# Reading a Nanobody Interface, One Variant at a Time

The surface covered here is the edge of a small domain: an exposed strand led by a tryptophan, flanked by the chain's first residues, a loop near its far end, and a loop crowded with arginines. It therefore offers nonpolar patches beside strong positive charge. The target is a DUF192 domain-containing protein from *Methylomonas*, and the binder is a nanobody. Every structure and every outcome below is computed, not measured; whether any of these designs really binds is unknown.

Target sequence: MALWVSVAADRDSRERGLMHRRELGRREGMLFVYPSARRISIWMKNTLLPLDVLFLDDSGRVVAILDNLPPCRRDPCRVYQMARATKYMLEVNAGFAADNGISIGQALALPEVPYVEE

Starting nanobody sequence: QVKLQESGGGLVQPGGSLRLSCASSVPLFSLDAMGWYRQAPGKQRELVAGIASDGEIGYADSVKGRFTISRDDAKNTVFLQMNSLTTEDTAVYYCNAIIDKGGLQKEYWGQGTQVTVSS

Computed backbone of the complex, before any changes:
Amino acid sequence: MALWVSVAADRDSRERGLMHRRELGRREGMLFVYPSARRISIWMKNTLLPLDVLFLDDSGRVVAILDNLPPCRRDPCRVYQMARATKYMLEVNAGFAADNGISIGQALALPEVPYVEE
Amino acid sequence: QVKLQESGGGLVQPGGSLRLSCASSVPLFSLDAMGWYRQAPGKQRELVAGIASDGEIGYADSVKGRFTISRDDAKNTVFLQMNSLTTEDTAVYYCNAIIDKGGLQKEYWGQGTQVTVSS
């Protein structure tokens, strides 16, 4: 299944993410890119849609999956922190990983990212 | 290798219209999806519109109702009709094609066409 990916490669776009989105296409995703690998922490604050979150290593292999993360409209929002440092994180609709048979160890093609900010 | 050539960009006044074309070196049925992205100076490249081989279409929220993506298989060409343009639509527009190899995506990009909206 082909996926149309938007890239969040600067601080403002990473912080906004998919907040306030009321729709996300079945083939749409957002790739978060950091300048260096880190133990990424995320939350679903102001995120109105349930999401799957895929963490990817430098070669685009899935190293962890958080499936079906619920929306969070009111504080406090749960923080999800990964044990392994990664540079890439892909957010897609909840159920995407199961529907497409995506598993840990599978490689995904990464889009070209021309510039990444801290 | 898939080669993509964009055309149709230019200078237009706010409220005006442009139609972008993307010619593919291969039949469109051999591609799993095509799309348009845009990049304004100092910004990241962003999705504008996509059309999949099964006919599914997606739009960015910022262009819904103003832009229409379509394809002409006989001409191996994908179009982006852009109406009600504003200065915020000023960017280089890139055509993109995707081949999905069982969970892996191979992407191809055109060189881009400039769209400038100014009075």

Numbering is sequential along each chain, not an antibody scheme. In the starting model, binder A33 (CDR1) and A52 (CDR2) rest against target W4. Binder D54 and E56 (CDR2) form salt bridges in the target's R26/R27 loop, while framework D61 and K64 pair with target R21 and E23. In CDR3, I98 touches target A2, D100 hydrogen-bonds to the backbone of M1, and Q105 does the same at L3 while lying against A2 and A109. This is the first working design.

## 1. D100F + L104P

The binder bearing D100F + L104P is predicted to underperform the working design, which stays unchanged. Both mutations are in CDR3. D100 holds the backbone of target M1 through a hydrogen bond, and L104 makes only slight contact with A109. The variant's own pose is too uncertain to read, but phenylalanine's side chain cannot make that hydrogen bond, which may contribute. Proline, which restricts the backbone, is an equally plausible culprit.

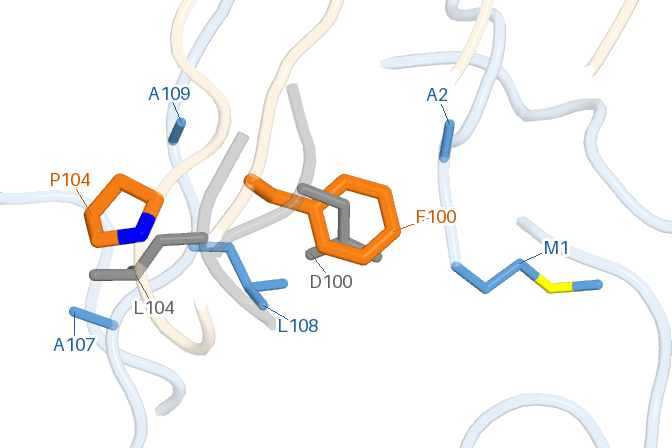
D100F + L104P laid onto the earlier pose, near target M1, A2, A107, L108 and A109; old side chains are gray, new ones orange and target residues blue. These views use one predicted model apiece and draw its polar contacts as dashes; some don't hold up in repeat predictions, and the text doesn't count them.

## 2. A33L + I98V

The modeled complex suggests that A33L + I98V, versus the working design, leaves binding to the target about the same, so neither mutation is kept. In CDR1, A33 touches only W4; L33 reaches A2, L3, W4 and R27. In CDR3, V98 keeps the contact I98 makes with A2. The larger leucine covers more surface, yet the prediction shows no clear gain, and the contacts do not say why.

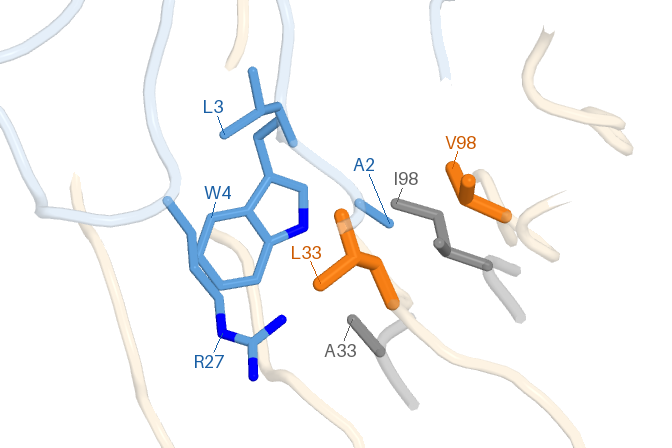
A33L + I98V beside target A2, L3, W4 and R27.

## 3. G58Y + I98L

Following G58Y + I98L, the target is predicted to be bound about as well as by the working design, which is retained. G58, in CDR2, lies at the margin of W4 with no side chain to offer; I98 sits on A2. Tyrosine adds a large aromatic ring, while leucine merely reshapes a nonpolar group. The new contacts cannot be read with confidence, so the even result stays unexplained.

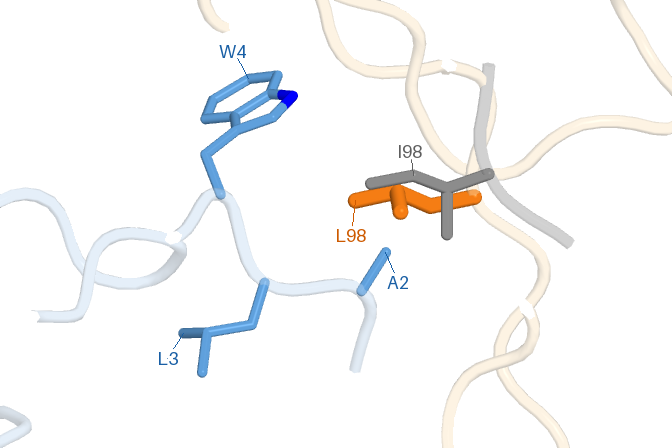
I98L beside target A2, L3 and W4.

## 4. A52L + G58N

The binder bearing A52L + G58N is predicted to engage the target less tightly than the working design does, and it is set aside. Both mutations fall in CDR2. A52 is a small residue resting against W4 and R27, and G58 skirts W4. One possible reason is that leucine is too bulky for the space alanine occupies, but the variant's pose is unclear and asparagine may share the blame.

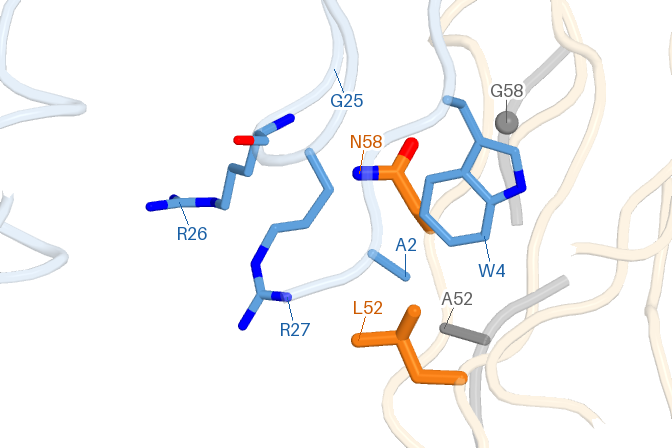
A52L + G58N near target A2, W4, G25, R26 and R27.

## 5. D32E + G103L

For variant D32E + G103L, predicted target affinity versus the working design is lower, and the working design stands. D32, in CDR1, lies at the fringe of A2 and R27; glutamate keeps its negative charge but is longer. G103, in CDR3, grazes A107 and L108, and leucine puts a bulky side chain there. Crowding by that leucine is a reasonable suspicion, though no reliable pose confirms it.

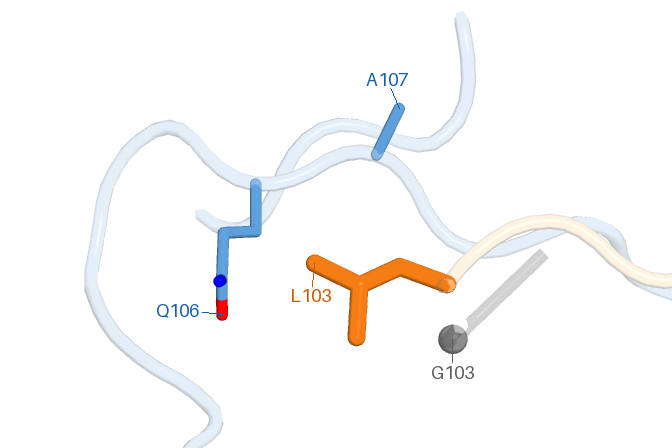
G103L near target Q106 and A107.

## 6. D54W + I98V

The binder bearing D54W + I98V is predicted to underperform the working design, so neither mutation is carried forward. D54, in CDR2, forms a salt bridge with target R27; I98, in CDR3, touches A2. Tryptophan is large and uncharged, so it cannot replace that salt bridge, a likely part of the loss. I98V also appears in the evenly matched second variant, which makes it the less obvious suspect.

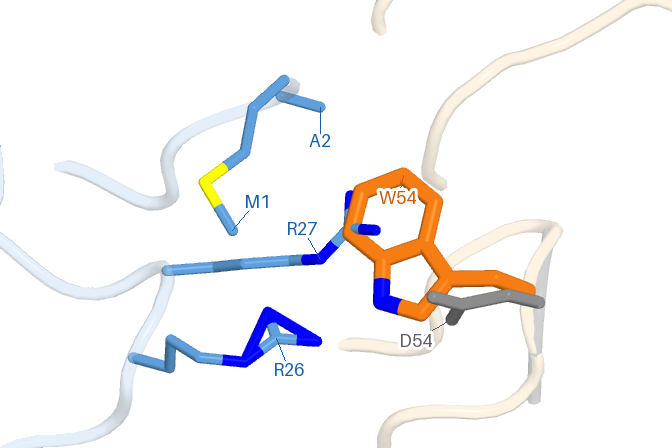
D54W laid onto the earlier pose, near target M1, A2, R26 and R27.

## 7. A33L + Q105R

The modeled complex suggests that A33L + Q105R, versus the working design, tightens binding to the target; this variant becomes the working design. L33 extends A33's contact with W4 to A2 and L3. In CDR3, R105 keeps Q105's hydrogen bond to the backbone of L3 and its contact with A109, gives up A2, and adds L110 and P111. Arginine's longer side chain plausibly helps by reaching further, but the two mutations are not separated.

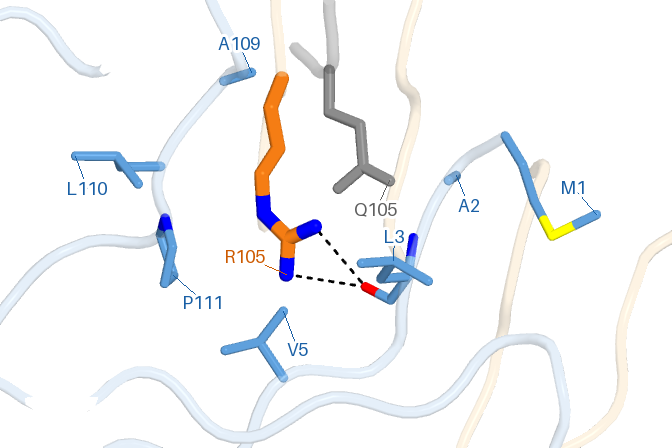
Q105R among target M1, A2, L3, V5, A109, L110 and P111.

## 8. G50A + D100S

Following G50A + D100S, the target is predicted to be bound far worse than by the working design, which remains in place. G50, in CDR2, lies close to W4 with little contact, and D100 now rests against A2. Alanine adds a methyl group; serine is smaller than aspartate and uncharged. Neither change obviously accounts for so large a drop, and the variant's pose is too uncertain to settle it.

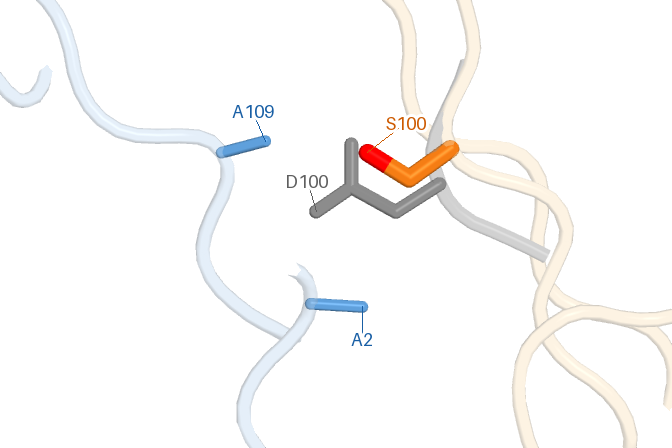
D100S near target A2 and A109.

## 9. G58V + E107D

The binder bearing G58V + E107D is predicted to engage the target more tightly than the working design does, and it takes over that role. In CDR2, G58 has no steady contact, whereas V58 lies against W4. In CDR3, the shorter D107 gives up E107's contact with P111. Valine's nonpolar side chain suits the tryptophan, a probable source of the gain, although E107D is not tested alone.

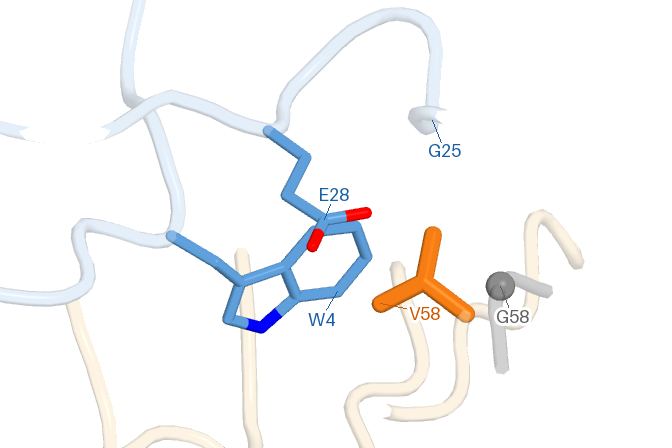
G58V beside target W4, G25 and E28.

## 10. D100V + L104R

For variant D100V + L104R, predicted target affinity versus the working design is higher, and both mutations are kept. D100 hydrogen-bonds to the backbone of M1 and A2 and touches A2. V100 gives up those bonds but lies against both A2 and A109. Nonpolar valine probably suits these two alanines. Residue 104 has no steady contact before or after, so any contribution from R104 is not visible.

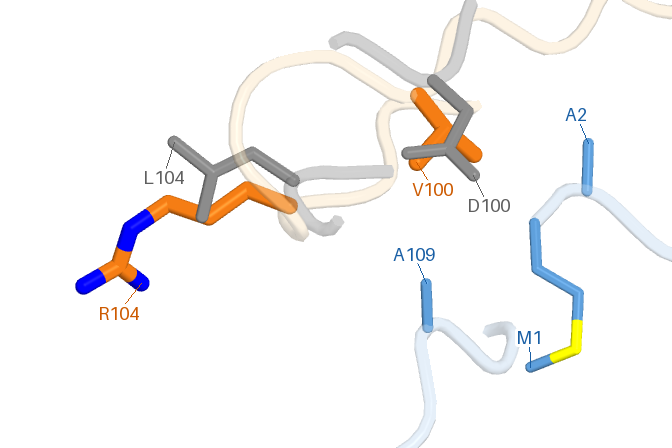
D100V + L104R near target M1, A2 and A109.

## 11. V58E + R105Y

The binder bearing V58E + R105Y is predicted to underperform the working design by a wide margin, and it is dropped. E58 still touches W4 and gains hydrogen bonds to the backbone of R26 and R27, but it brings a negative charge close to target E28. Y105 keeps A109, L110 and P111 while losing the hydrogen bond to L3. Repulsion at E28 may contribute; the pair leaves the shares undecided.

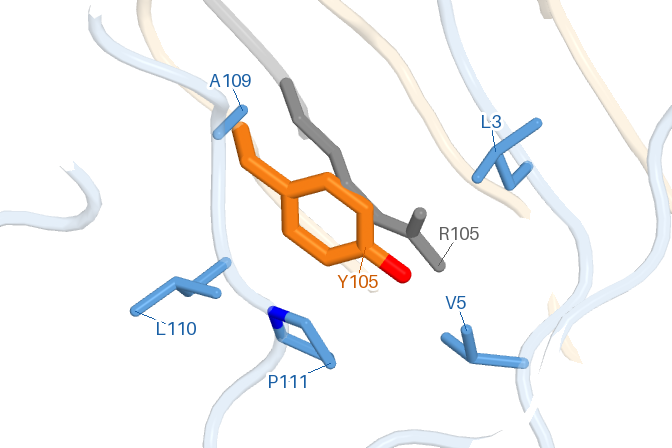
R105Y among target L3, V5, A109, L110 and P111.

## 12. G103V + R105I

The modeled complex suggests that G103V + R105I, versus the working design, greatly loosens binding to the target, so the working design holds. Both mutations are in CDR3. Residue 103 makes the same slight contact with A109 either way. I105 keeps only A109, losing L110, P111 and the hydrogen bond to L3. Isoleucine's side chain cannot form hydrogen bonds, which plausibly explains part of the decline.

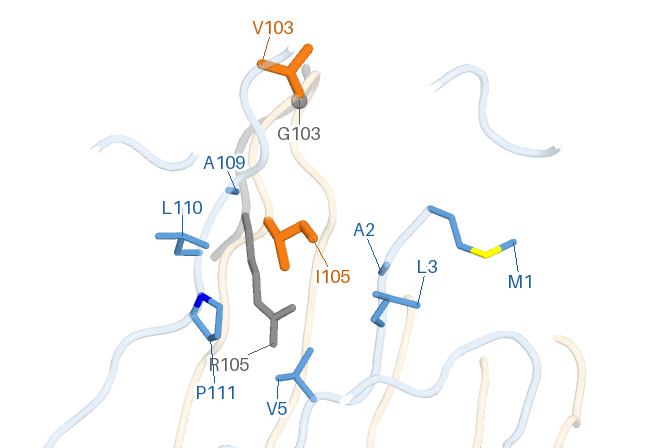
G103V + R105I near target M1, A2, L3, V5, A109, L110 and P111.

## 13. V58L + I98V

Following V58L + I98V, the target is predicted to be bound about as well as by the working design, which is not replaced. L58 keeps the contact with W4 and adds E28, while V98, like I98 before it, makes only light contact with the target. Both mutations exchange one nonpolar side chain for another, which fits the small effect.

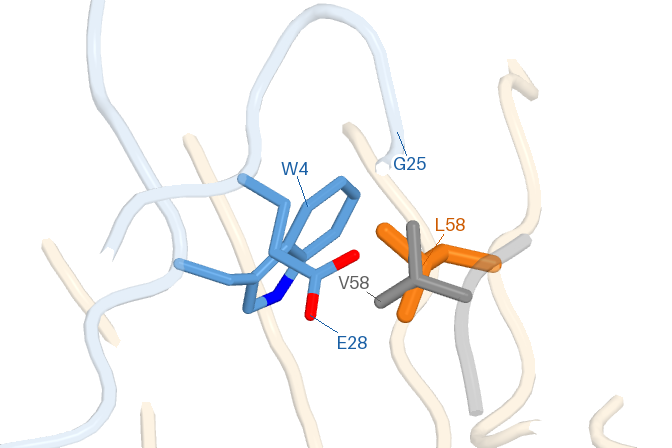
V58L beside target W4, G25 and E28.

## 14. R105T + D107F

The binder bearing R105T + D107F is predicted to engage the target less tightly than the working design does, and it goes no further. T105 retains A109 but loses L110, P111 and the hydrogen bond to L3. F107, also in CDR3, gains a contact with A109 where D107 only grazes P111. Threonine's short side chain probably cannot cover what arginine does, and the new aromatic ring does not make up the difference.

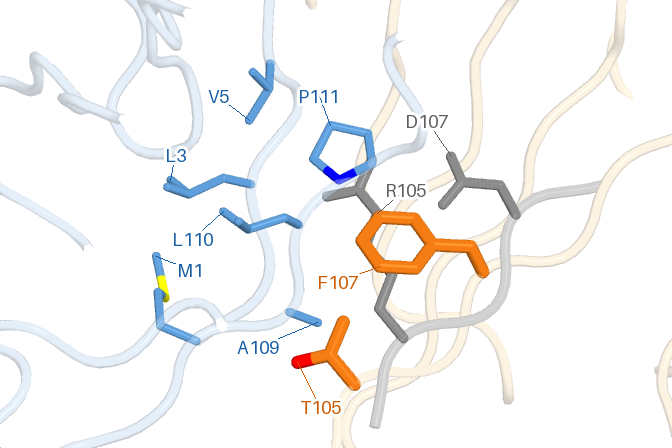
R105T + D107F near target M1, L3, V5, A109, L110 and P111.

## 15. L33V + V58Q

For variant L33V + V58Q, predicted target affinity versus the working design is far lower, and neither mutation is adopted. V33 keeps A2 and W4 but loses L3 and R27. Q58 stays on W4, touches G25 and hydrogen-bonds to E28. The smaller V33 probably covers too little, and the polar gains at residue 58 do not compensate.

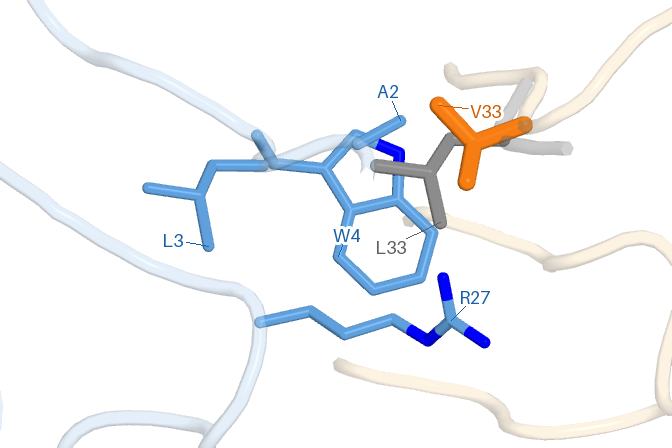
L33V beside target A2, L3, W4 and R27.

## 16. L33Y + I51V

The binder bearing L33Y + I51V is predicted to fall far short of the working design, which is kept. L33 lies against A2, L3, W4 and R27; I51, in CDR2, is only marginally in touch with W4. Tyrosine is bulkier than leucine and carries a polar hydroxyl, so a poor fit is possible, but the variant's contacts cannot be read reliably.

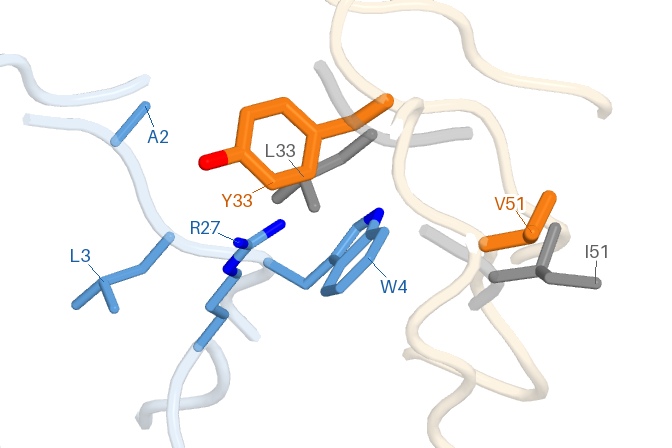
L33Y + I51V near target A2, L3, W4 and R27.

## 17. D54W + V58K

The modeled complex suggests that D54W + V58K, versus the working design, loosens binding to the target severely; the variant is rejected. D54 has salt bridges with R26 and R27, and W54 retains only contact with R27. K58 stays on W4 and gains a salt bridge with E28, but also sits near the like-charged R21. Losing the acid beside two arginines is a likely cost, though K58 may add to it.

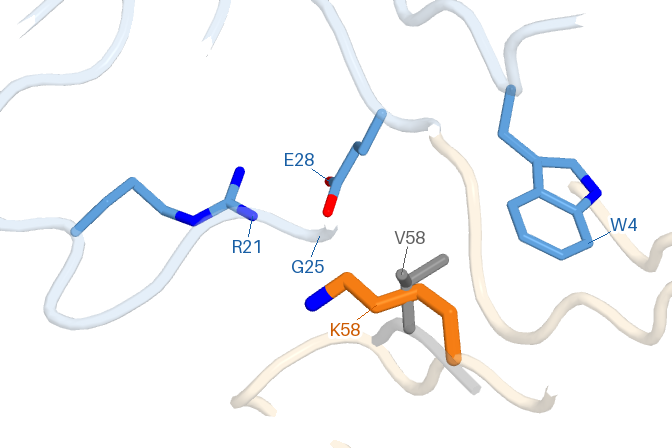
V58K near target W4, R21, G25 and E28.

## The final design

The best design overall is the one reached with D100V + L104R. It also carries A33L, Q105R, G58V and E107D, and is predicted to bind far better than the starting nanobody, with moderate confidence in its modeled interface.

Final nanobody sequence: QVKLQESGGGLVQPGGSLRLSCASSVPLFSLDLMGWYRQAPGKQRELVAGIASDGEIVYADSVKGRFTISRDDAKNTVFLQMNSLTTEDTAVYYCNAIIVKGGRRKDYWGQGTQVTVSS

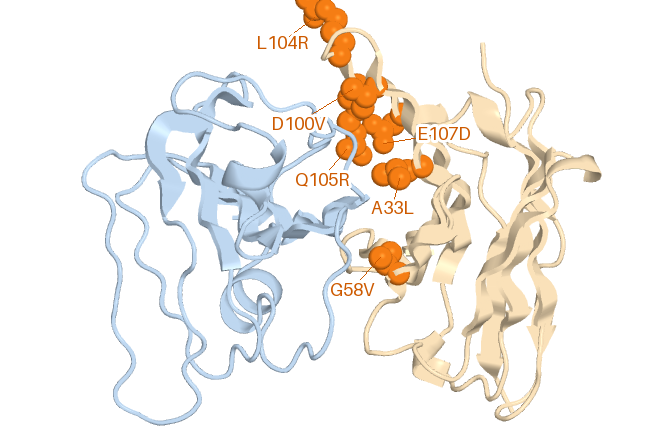
The whole final complex, with the target pale blue, the binder pale orange, and the side chains that differ from the start shown as orange spheres.

## What this target wants from a binder

The predictions favor nonpolar side chains around target W4 and A2. At binder position 33, leucine is in the final design, and the variants replacing it with valine or tyrosine fall far behind, each with a second mutation. At 58, valine and leucine look interchangeable; glutamate, glutamine and lysine appear only in variants predicted to be far worse, again never alone. At 98, isoleucine, leucine and valine seem equally acceptable. At 100, valine is favored, but the weaker phenylalanine variant also carried a proline, so the ring itself is not ruled out.

Position 105 favors a long side chain that can both hydrogen-bond to the backbone of L3 and cover A109, L110 and P111. Arginine does this; tyrosine, isoleucine and threonine each lose the hydrogen bond, and all sit in weaker variants.

Facing R26 and R27, an acid at position 54 is the prudent choice, since both variants with tryptophan there are predicted to lose. E56, D61 and K64 also make salt bridges in the final model, but were never mutated, so their importance is only inferred. Best avoided are uncharged replacements for D54, charged or polar ones for V58, and, more tentatively, added bulk at A52 or G103.